Engineer: Which surface does this antibody Fv cover on its target, a methylated-DNA-[protein]-cysteine S-methyltransferase DNA binding domain-containing protein? These are the sequences, numbered sequentially along each chain.

Target: MKKSGPPGTYEIIWETVRLIPRGRVASYGQVAVEAGLPGQARLVGYALHALPPSSGVPWHRVINSQGKISLPPGSPAYSRQRLLLQREGIVLEDGKIDMKRYGWLRKMHIR

Starting design: VH: QVQLVQSGAEVKKPGASVKVSCKAFGYTFTKSILHWVRQAPGQGLEWVGWISPNSGDTNYAQKFQGRVTMTRDTSISTAYMELSRLRSDDTAVYYCARYKIGVVGFDIWGQGTMVTVSS VL: DIQMTQSPSSVSASVGDRVTIACRASESVSYYLNWYQQRPGKAPQLLIYAADDLHSGVPSRFSGSGSGTDFTLTINSLQPEDFATYYCQQVLSDPWTFGGGTKLEIK

Backbone model:
Amino acid sequence: MKKSGPPGTYEIIWETVRLIPRGRVASYGQVAVEAGLPGQARLVGYALHALPPSSGVPWHRVINSQGKISLPPGSPAYSRQRLLLQREGIVLEDGKIDMKRYGWLRKMHIR
Amino acid sequence: QVQLVQSGAEVKKPGASVKVSCKAFGYTFTKSILHWVRQAPGQGLEWVGWISPNSGDTNYAQKFQGRVTMTRDTSISTAYMELSRLRSDDTAVYYCARYKIGVVGFDIWGQGTMVTVSS
Amino acid sequence: DIQMTQSPSSVSASVGDRVTIACRASESVSYYLNWYQQRPGKAPQLLIYAADDLHSGVPSRFSGSGSGTDFTLTINSLQPEDFATYYCQQVLSDPWTFGGGTKLEIK
Repeated sequence: MKKSGPPGTYEIIWETVRLIPRGRVASYGQVAVEAGLPGQARLVGYALHALPPSSGVPWHRVINSQGKISLPPGSPAYSRQRLLLQREGIVLEDGKIDMKRYGWLRKMHIR
Repeated sequence: QVQLVQSGAEVKKPGASVKVSCKAFGYTFTKSILHWVRQAPGQGLEWVGWISPNSGDTNYAQKFQGRVTMTRDTSISTAYMELSRLRSDDTAVYYCARYKIGVVGFDIWGQGTMVTVSS
Repeated sequence: DIQMTQSPSSVSASVGDRVTIACRASESVSYYLNWYQQRPGKAPQLLIYAADDLHSGVPSRFSGSGSGTDFTLTINSLQPEDFATYYCQQVLSDPWTFGGGTKLEIK
């Protein structure tokens, strides 16, 4: 029996986040566009907050439009996300990710 | 196969409302966002907004805010777009279109519904 | 709103010709740019997404190029069935917007 679970829009967002490759990041706004939900970056945030435990969805690859982790610095959640990103080889300089280098580009760009 | 089938043409007077339906076949209705796009006769395409079929969440282009309502009935895999306080410049073909994750675009379109608003 | 400007508004060409259609965005849309073909009396059909990715089933004579603000659709060796109107669409910024269209007429 299905329990009262997250809206199916969340599932669409989660499937979209699964498309972000290891070693790449996307902004909340980019995820919204990729999910077909332009204008709804906040809904992406809600969907990621509602993730079931052990979902396998790479939520840590989603950051704000300025290339920063949205969680408060110094919080355990911030440290967890930073660690997961570092394990994928993503460098944070002064809390900021170089989106030109690490941004999710649906195309390979030669640097 | 995968398709979107829309309700038939409508003729309306100014000030009335119209409700266009879009029934999905051949895919899981709740796993794709549906968008609505219109095209006035001899003119280009204009984005109206989207609905999430599962949750009923919507987002409308500002131009239509307050006049458009998008709804759905998941039990019959059907989406609806209702446009109120019709004016003659609302005369257009109204399309529903599926947005597919992984393909950043509308890969399946309904056949269109002509809505004519005339005195 | 990001304005999408297509040129030319119409073009007349012969079967076998190479045709190029331009699309310019009023501000950068990165590669979030689609091309659609609309035959008379029919719904639009997706040709190209992400600026240069060919949609499944689209003939290889179609190609897209560009990023940022300037984009091009090219049809190599024009065929009779390519008689249609072509639209670009940006899908980066709300609201999503289309170009005004380019009508391709075969001589």

Analyst: It covers two helical stretches, around target I12 and E34, and nearby loops carrying target G36 to P38, R106 and K107. All structures and binding effects here are a model's predictions, presumably reasonable but unmeasured.

Engineer: How does a candidate with heavy Y99→L, heavy G102→W and light Y31→E compare with the starting baseline?

Analyst: Predicted binding is greatly reduced. In the baseline, heavy Y99 hydrogen-bonds to the backbone of target V33 and E34, while heavy G102 and light Y31 both bond to target R106. The candidate has no reliable pose, so the loss can't be traced to one change.

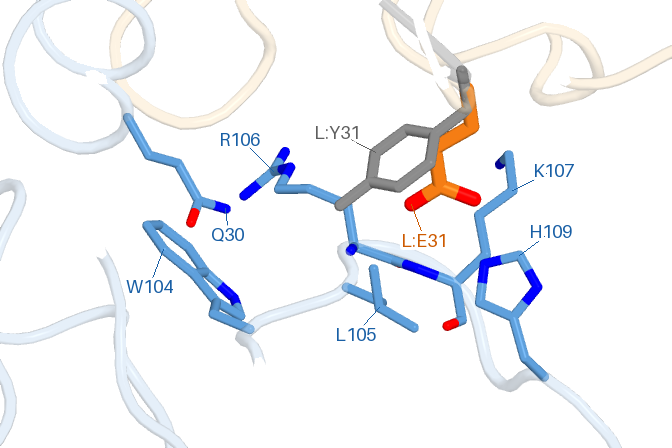
Light Y31→E is overlaid on the baseline pose near target L105 and R106, with the old side chain gray, the new one orange and target residues blue. The close-ups each come from a single predicted structure, whose polar contacts are dashed; the text goes by what most predictions agree on, which may be fewer bonds.

Engineer: What about heavy S52→Q with heavy I101→N?

Analyst: The pair is strongly disfavored by the calculation. Heavy S52 hydrogen-bonds to target T9, and heavy I101 rests against target I12 and T16. The new contacts are uncertain, but glutamine may be too long for the first site, or asparagine too polar for the second.

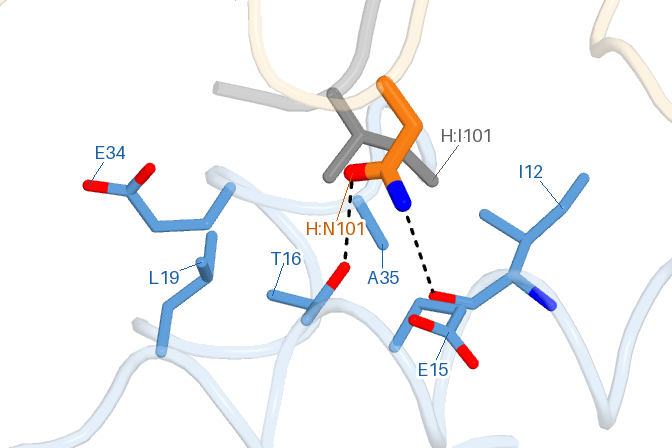
Heavy I101→N is shown beside target I12, T16 and L19.

Engineer: And heavy N54→G, heavy Y99→F and light W96→F?

Analyst: Together they are predicted to strengthen binding, and this candidate becomes the baseline. Heavy G54 only grazes the target, giving up asparagine's backbone bond to target G8. Heavy F99 loses tyrosine's hydrogen bonds but still covers target E34, A35 and G36. Light F96 keeps its contact with target P38, though not G36.

Elsewhere, heavy H35 and W50 lose hydrogen bonds, while heavy I101, heavy V104 and light L92 gain packing on target A35, E34 and V33, respectively. Better packing may outweigh the lost bonds, but no single change can take the credit.

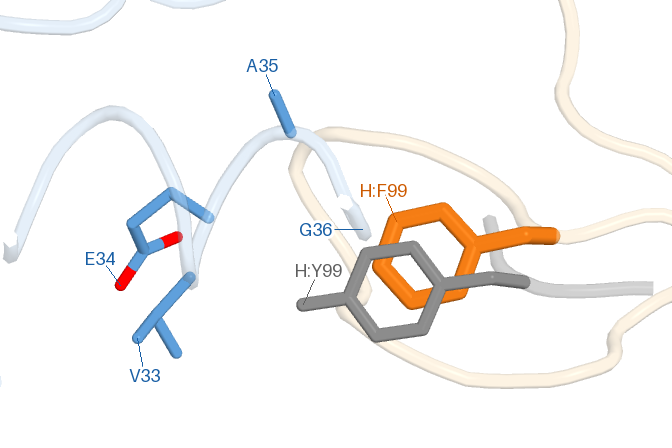
Heavy Y99→F is shown against target V33 through G36.

Engineer: What happens with heavy D57→T, I101→K and G102→D?

Analyst: They are predicted to be very harmful. Heavy D57 has no stable partner, but heavy I101 lies against target E15 and A35, and the heavy G102 backbone bonds to target R106. No dependable pose emerges. Burying two new charges could be costly.

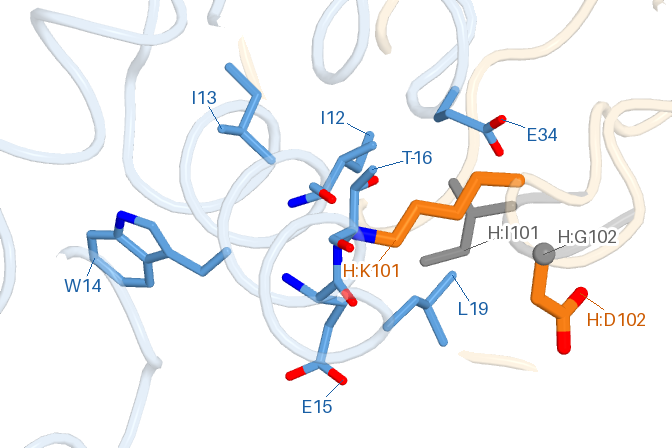
Heavy I101→K and G102→D are overlaid on the baseline pose near target E15, L19 and E34.

Engineer: How do heavy F99→M, light L92→I and light D94→N fare?

Analyst: Predicted binding is reduced. Heavy M99 retains only target G36 from the ring's contacts, and heavy I101 shifts from target A35 to I12. Light I92 still meets target V33, and light N94, like the aspartate, just brushes target P38. Losing the broad aromatic face is the likeliest cause, though it isn't isolated.

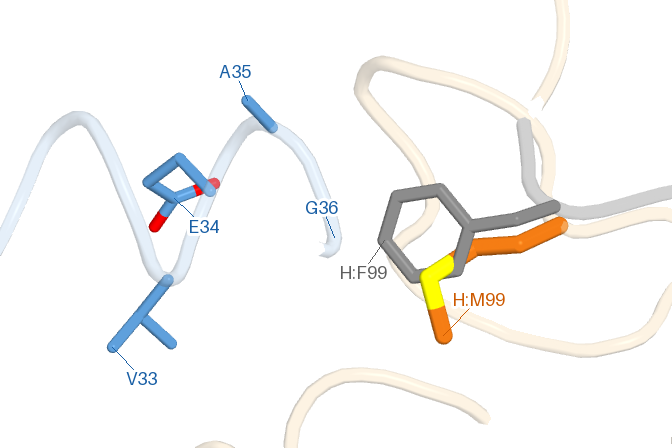
Heavy F99→M appears with target E34, A35 and G36.

Engineer: Suppose the changes are heavy D57→P and F99→Y.

Analyst: That is predicted to weaken binding sharply. Heavy Y99 bonds to the backbone of target E34, but both it and heavy V104 lose packing against that residue. Heavy P57 skims target T9, where aspartate has no steady contact. The hydrogen bond may not repay the lost packing, or proline may strain its loop.

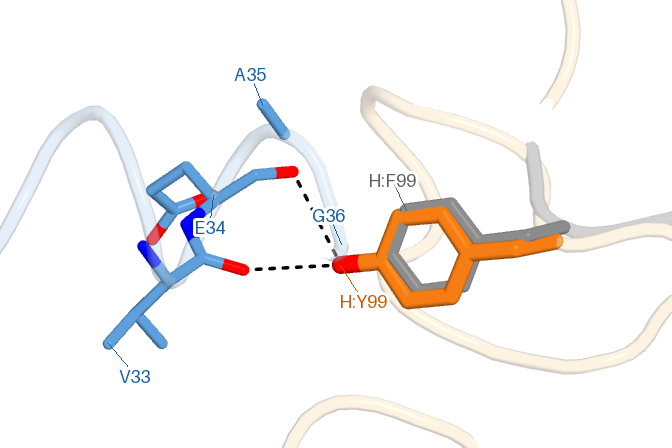
Heavy F99→Y is drawn beside target V33 through G36.

Engineer: What does light S30→R do alone?

Analyst: Predicted binding is essentially unchanged, so the baseline stays. Serine grazes target I110, and arginine only brushes target Q30, W104 and L105, which suggests a peripheral position.

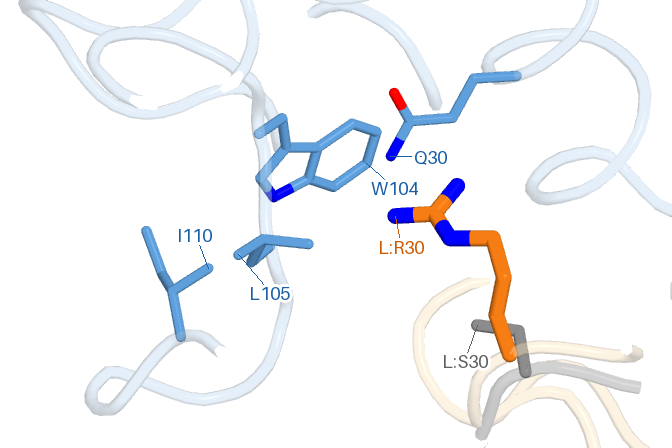
Light S30→R is shown near target Q30, W104, L105 and I110.

Engineer: And heavy D57→L with heavy I101→L?

Analyst: The calculation disfavors them. Heavy I101 packs against target E15 and A35, whereas leucine makes only glancing contacts there and nearby. Heavy L57 gains a faint touch on target L43, and heavy V104 reaches target R106. Shape may matter at heavy 101 as well as hydrophobicity, though the other change could contribute.

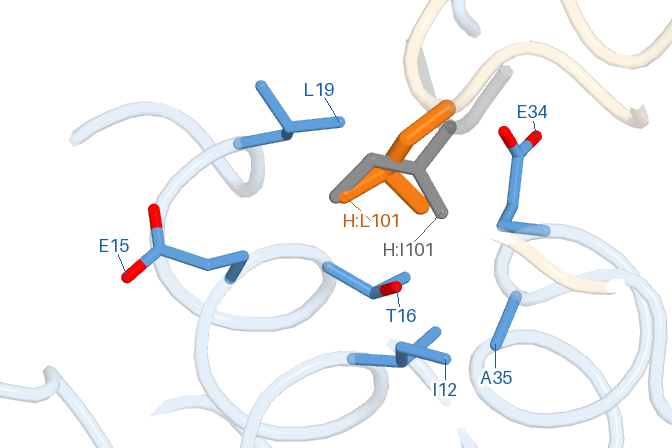
Heavy I101→L appears among target I12, E15, T16 and A35.

Engineer: What about heavy S52→R, light Y32→W and light D94→N?

Analyst: This candidate is predicted to weaken binding greatly, and it can't be placed with confidence. In the baseline, heavy S52 bonds to target T9, light Y32 covers target V33 and bonds to E34, and light D94 hardly reaches target P38. Arginine may crowd its site, and tryptophan lacks tyrosine's hydroxyl, but both explanations are tentative.

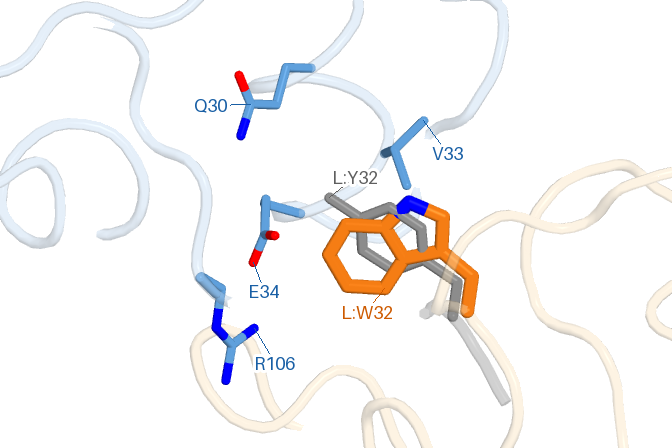
Light Y32→W is overlaid on the baseline pose beside target Q30, V33 and E34.

Engineer: How about heavy I101→H and light Y31→N?

Analyst: Predicted binding is much reduced. The original residues both supply packing, heavy I101 against target E15 and A35, and light Y31 against target R106, K107 and I110. More polar replacements may not supply it, though there is no trustworthy pose to confirm that.

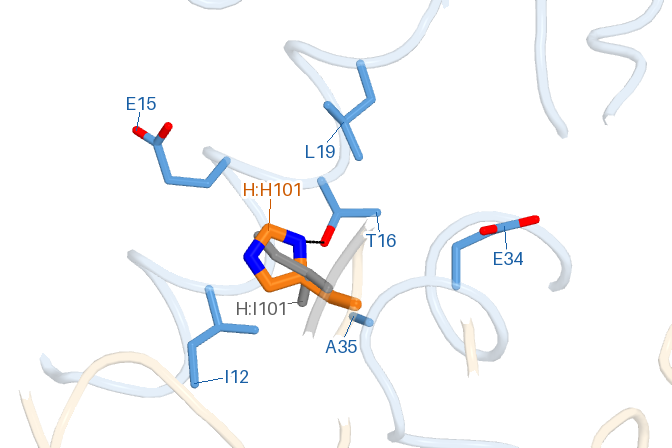
Heavy I101→H is shown with target E15, L19 and A35.

Engineer: Does light D53→W matter?

Analyst: It is predicted to be harmless, with no clear gain, and isn't kept. A salt bridge to target K107 gives way to packing on target K107 and I110, apparently an even trade.

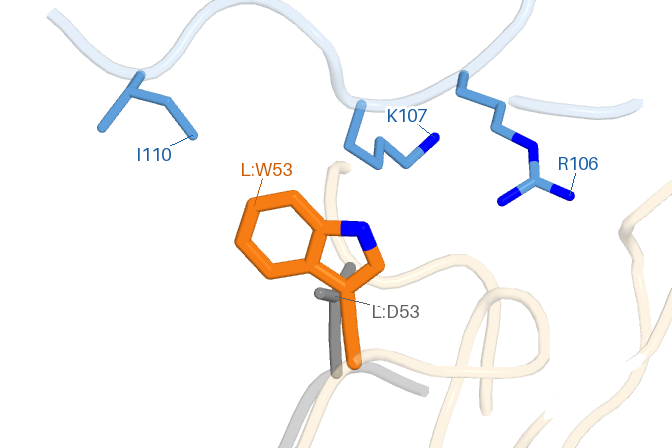
Light D53→W is drawn near target R106, K107 and I110.

Engineer: What comes of heavy S52→I and S55→F?

Analyst: Predicted binding is improved, and both enter the baseline. The serines hydrogen-bond to target T9; in their place, heavy I52 packs against that threonine and heavy F55 against target P7. Heavy I101 moves from target E15 and A35 to I12 and T16, heavy I33 gains target G36, and heavy F99 loses target E34. Nonpolar side chains plausibly suit this proline-rich stretch, although their separate contributions are unknown.

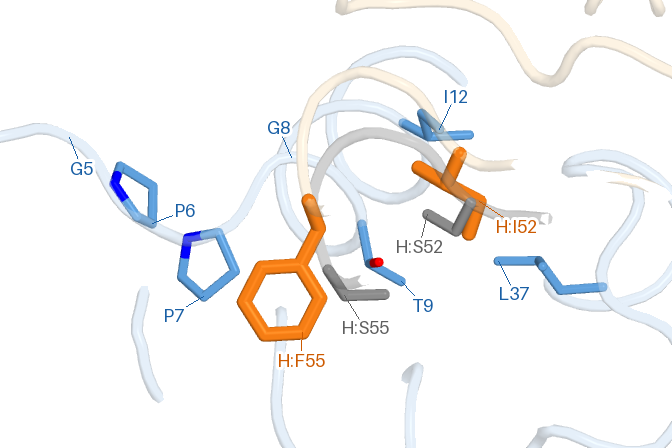
Heavy S55→F and S52→I appear beside target P6, P7 and T9.

Engineer: And light F96→Y?

Analyst: It is predicted to be helpful and joins the baseline. Either ring sits against target P38, and light Y31 loses its contact with target I110, so the contacts don't explain the gain.

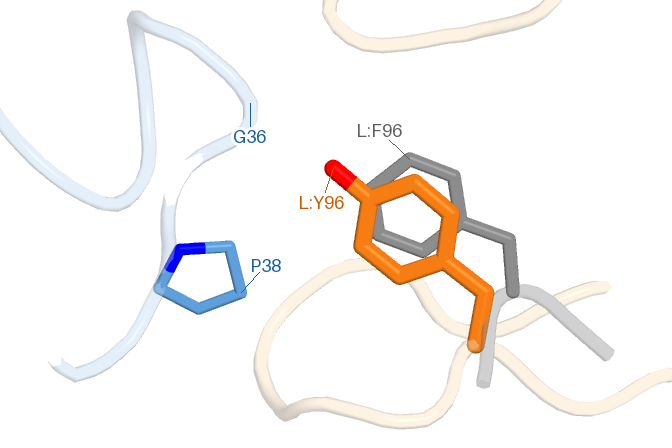
Light F96→Y is shown with target G36 and P38.

Engineer: What about light Y49→K, in the framework?

Analyst: It leaves predicted binding about unchanged and isn't carried forward. Tyrosine only skims target R106, and lysine finds no lasting partner. Packing on that arginine passes from light Y31 to heavy V104.

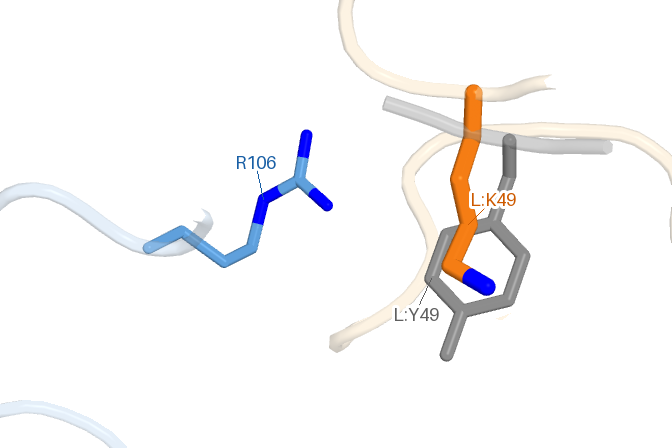
Light Y49→K is drawn near target R106.

Engineer: How do heavy T30→H, heavy F99→K and light D53→W compare?

Analyst: They are strongly disfavored by the calculation. Heavy H30 gains faint contacts with target G8 and E11. Heavy K99 keeps target A35 and G36 and bonds to the target E34 backbone, while light W53 trades its salt bridge for packing on target R106, K107 and R111. Hydrogen bonds appear elsewhere, but heavy I101 loses target L19 and light Y31 loses target K107. Since light D53→W alone is neutral on an earlier baseline, a partly buried charge at heavy 99 is the main suspect.

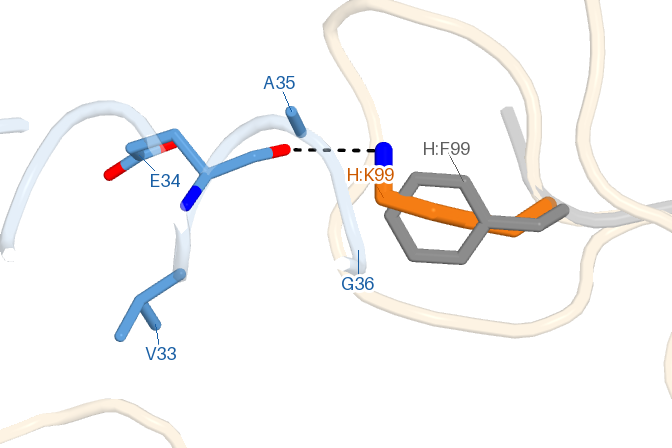
Heavy F99→K appears against target E34, A35 and G36.

Engineer: Which candidate ranks best overall?

Analyst: The one carrying heavy S52→I, N54→G, S55→F and Y99→F, plus light W96→Y. Its predicted binding is greatly improved over the start, and its interface is modelled with confidence.

Its sequence is: VH: QVQLVQSGAEVKKPGASVKVSCKAFGYTFTKSILHWVRQAPGQGLEWVGWIIPGFGDTNYAQKFQGRVTMTRDTSISTAYMELSRLRSDDTAVYYCARFKIGVVGFDIWGQGTMVTVSS VL: DIQMTQSPSSVSASVGDRVTIACRASESVSYYLNWYQQRPGKAPQLLIYAADDLHSGVPSRFSGSGSGTDFTLTINSLQPEDFATYYCQQVLSDPYTFGGGTKLEIK

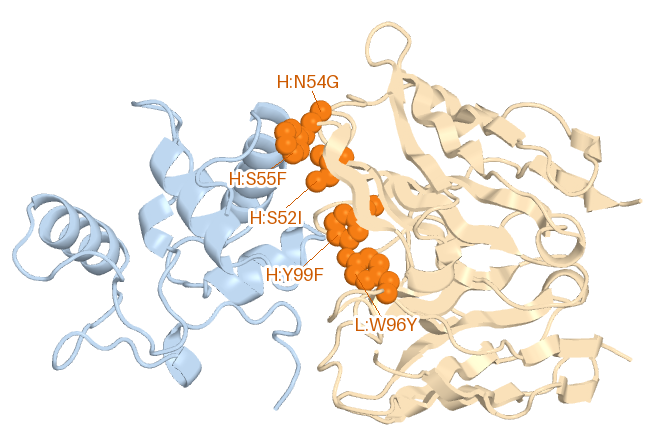
The whole complex shows the target in pale blue and the binder in pale orange, with side chains that differ from the start as orange spheres.

Engineer: So what does this target want from a binder?

Analyst: The predictions favor a closely fitting, largely nonpolar center: phenylalanine at heavy 99 over target A35 and G36, isoleucine at heavy 101 against target I12, T16 and L19, and tyrosine at light 96 on target P38. They also favor the hydrophobic pair of heavy I52 and F55, whose ring ends up on target P6.

Around that center, the favored design keeps light Y32 on target V33 and E34, light Y31 on target R106 and K107, and the heavy G102 backbone bond to target R106. Light D52 and D53 pair with target K107, although light 53 tolerates tryptophan, just as light 30 and 49 tolerate a positive charge.

The calculation disfavors candidates with methionine or lysine at heavy 99, polar residues or even leucine at heavy 101, or replacements at heavy 102, light 31 or light 32, though all that evidence comes from combined changes. It also suggests not giving up central packing merely to add a hydrogen bond.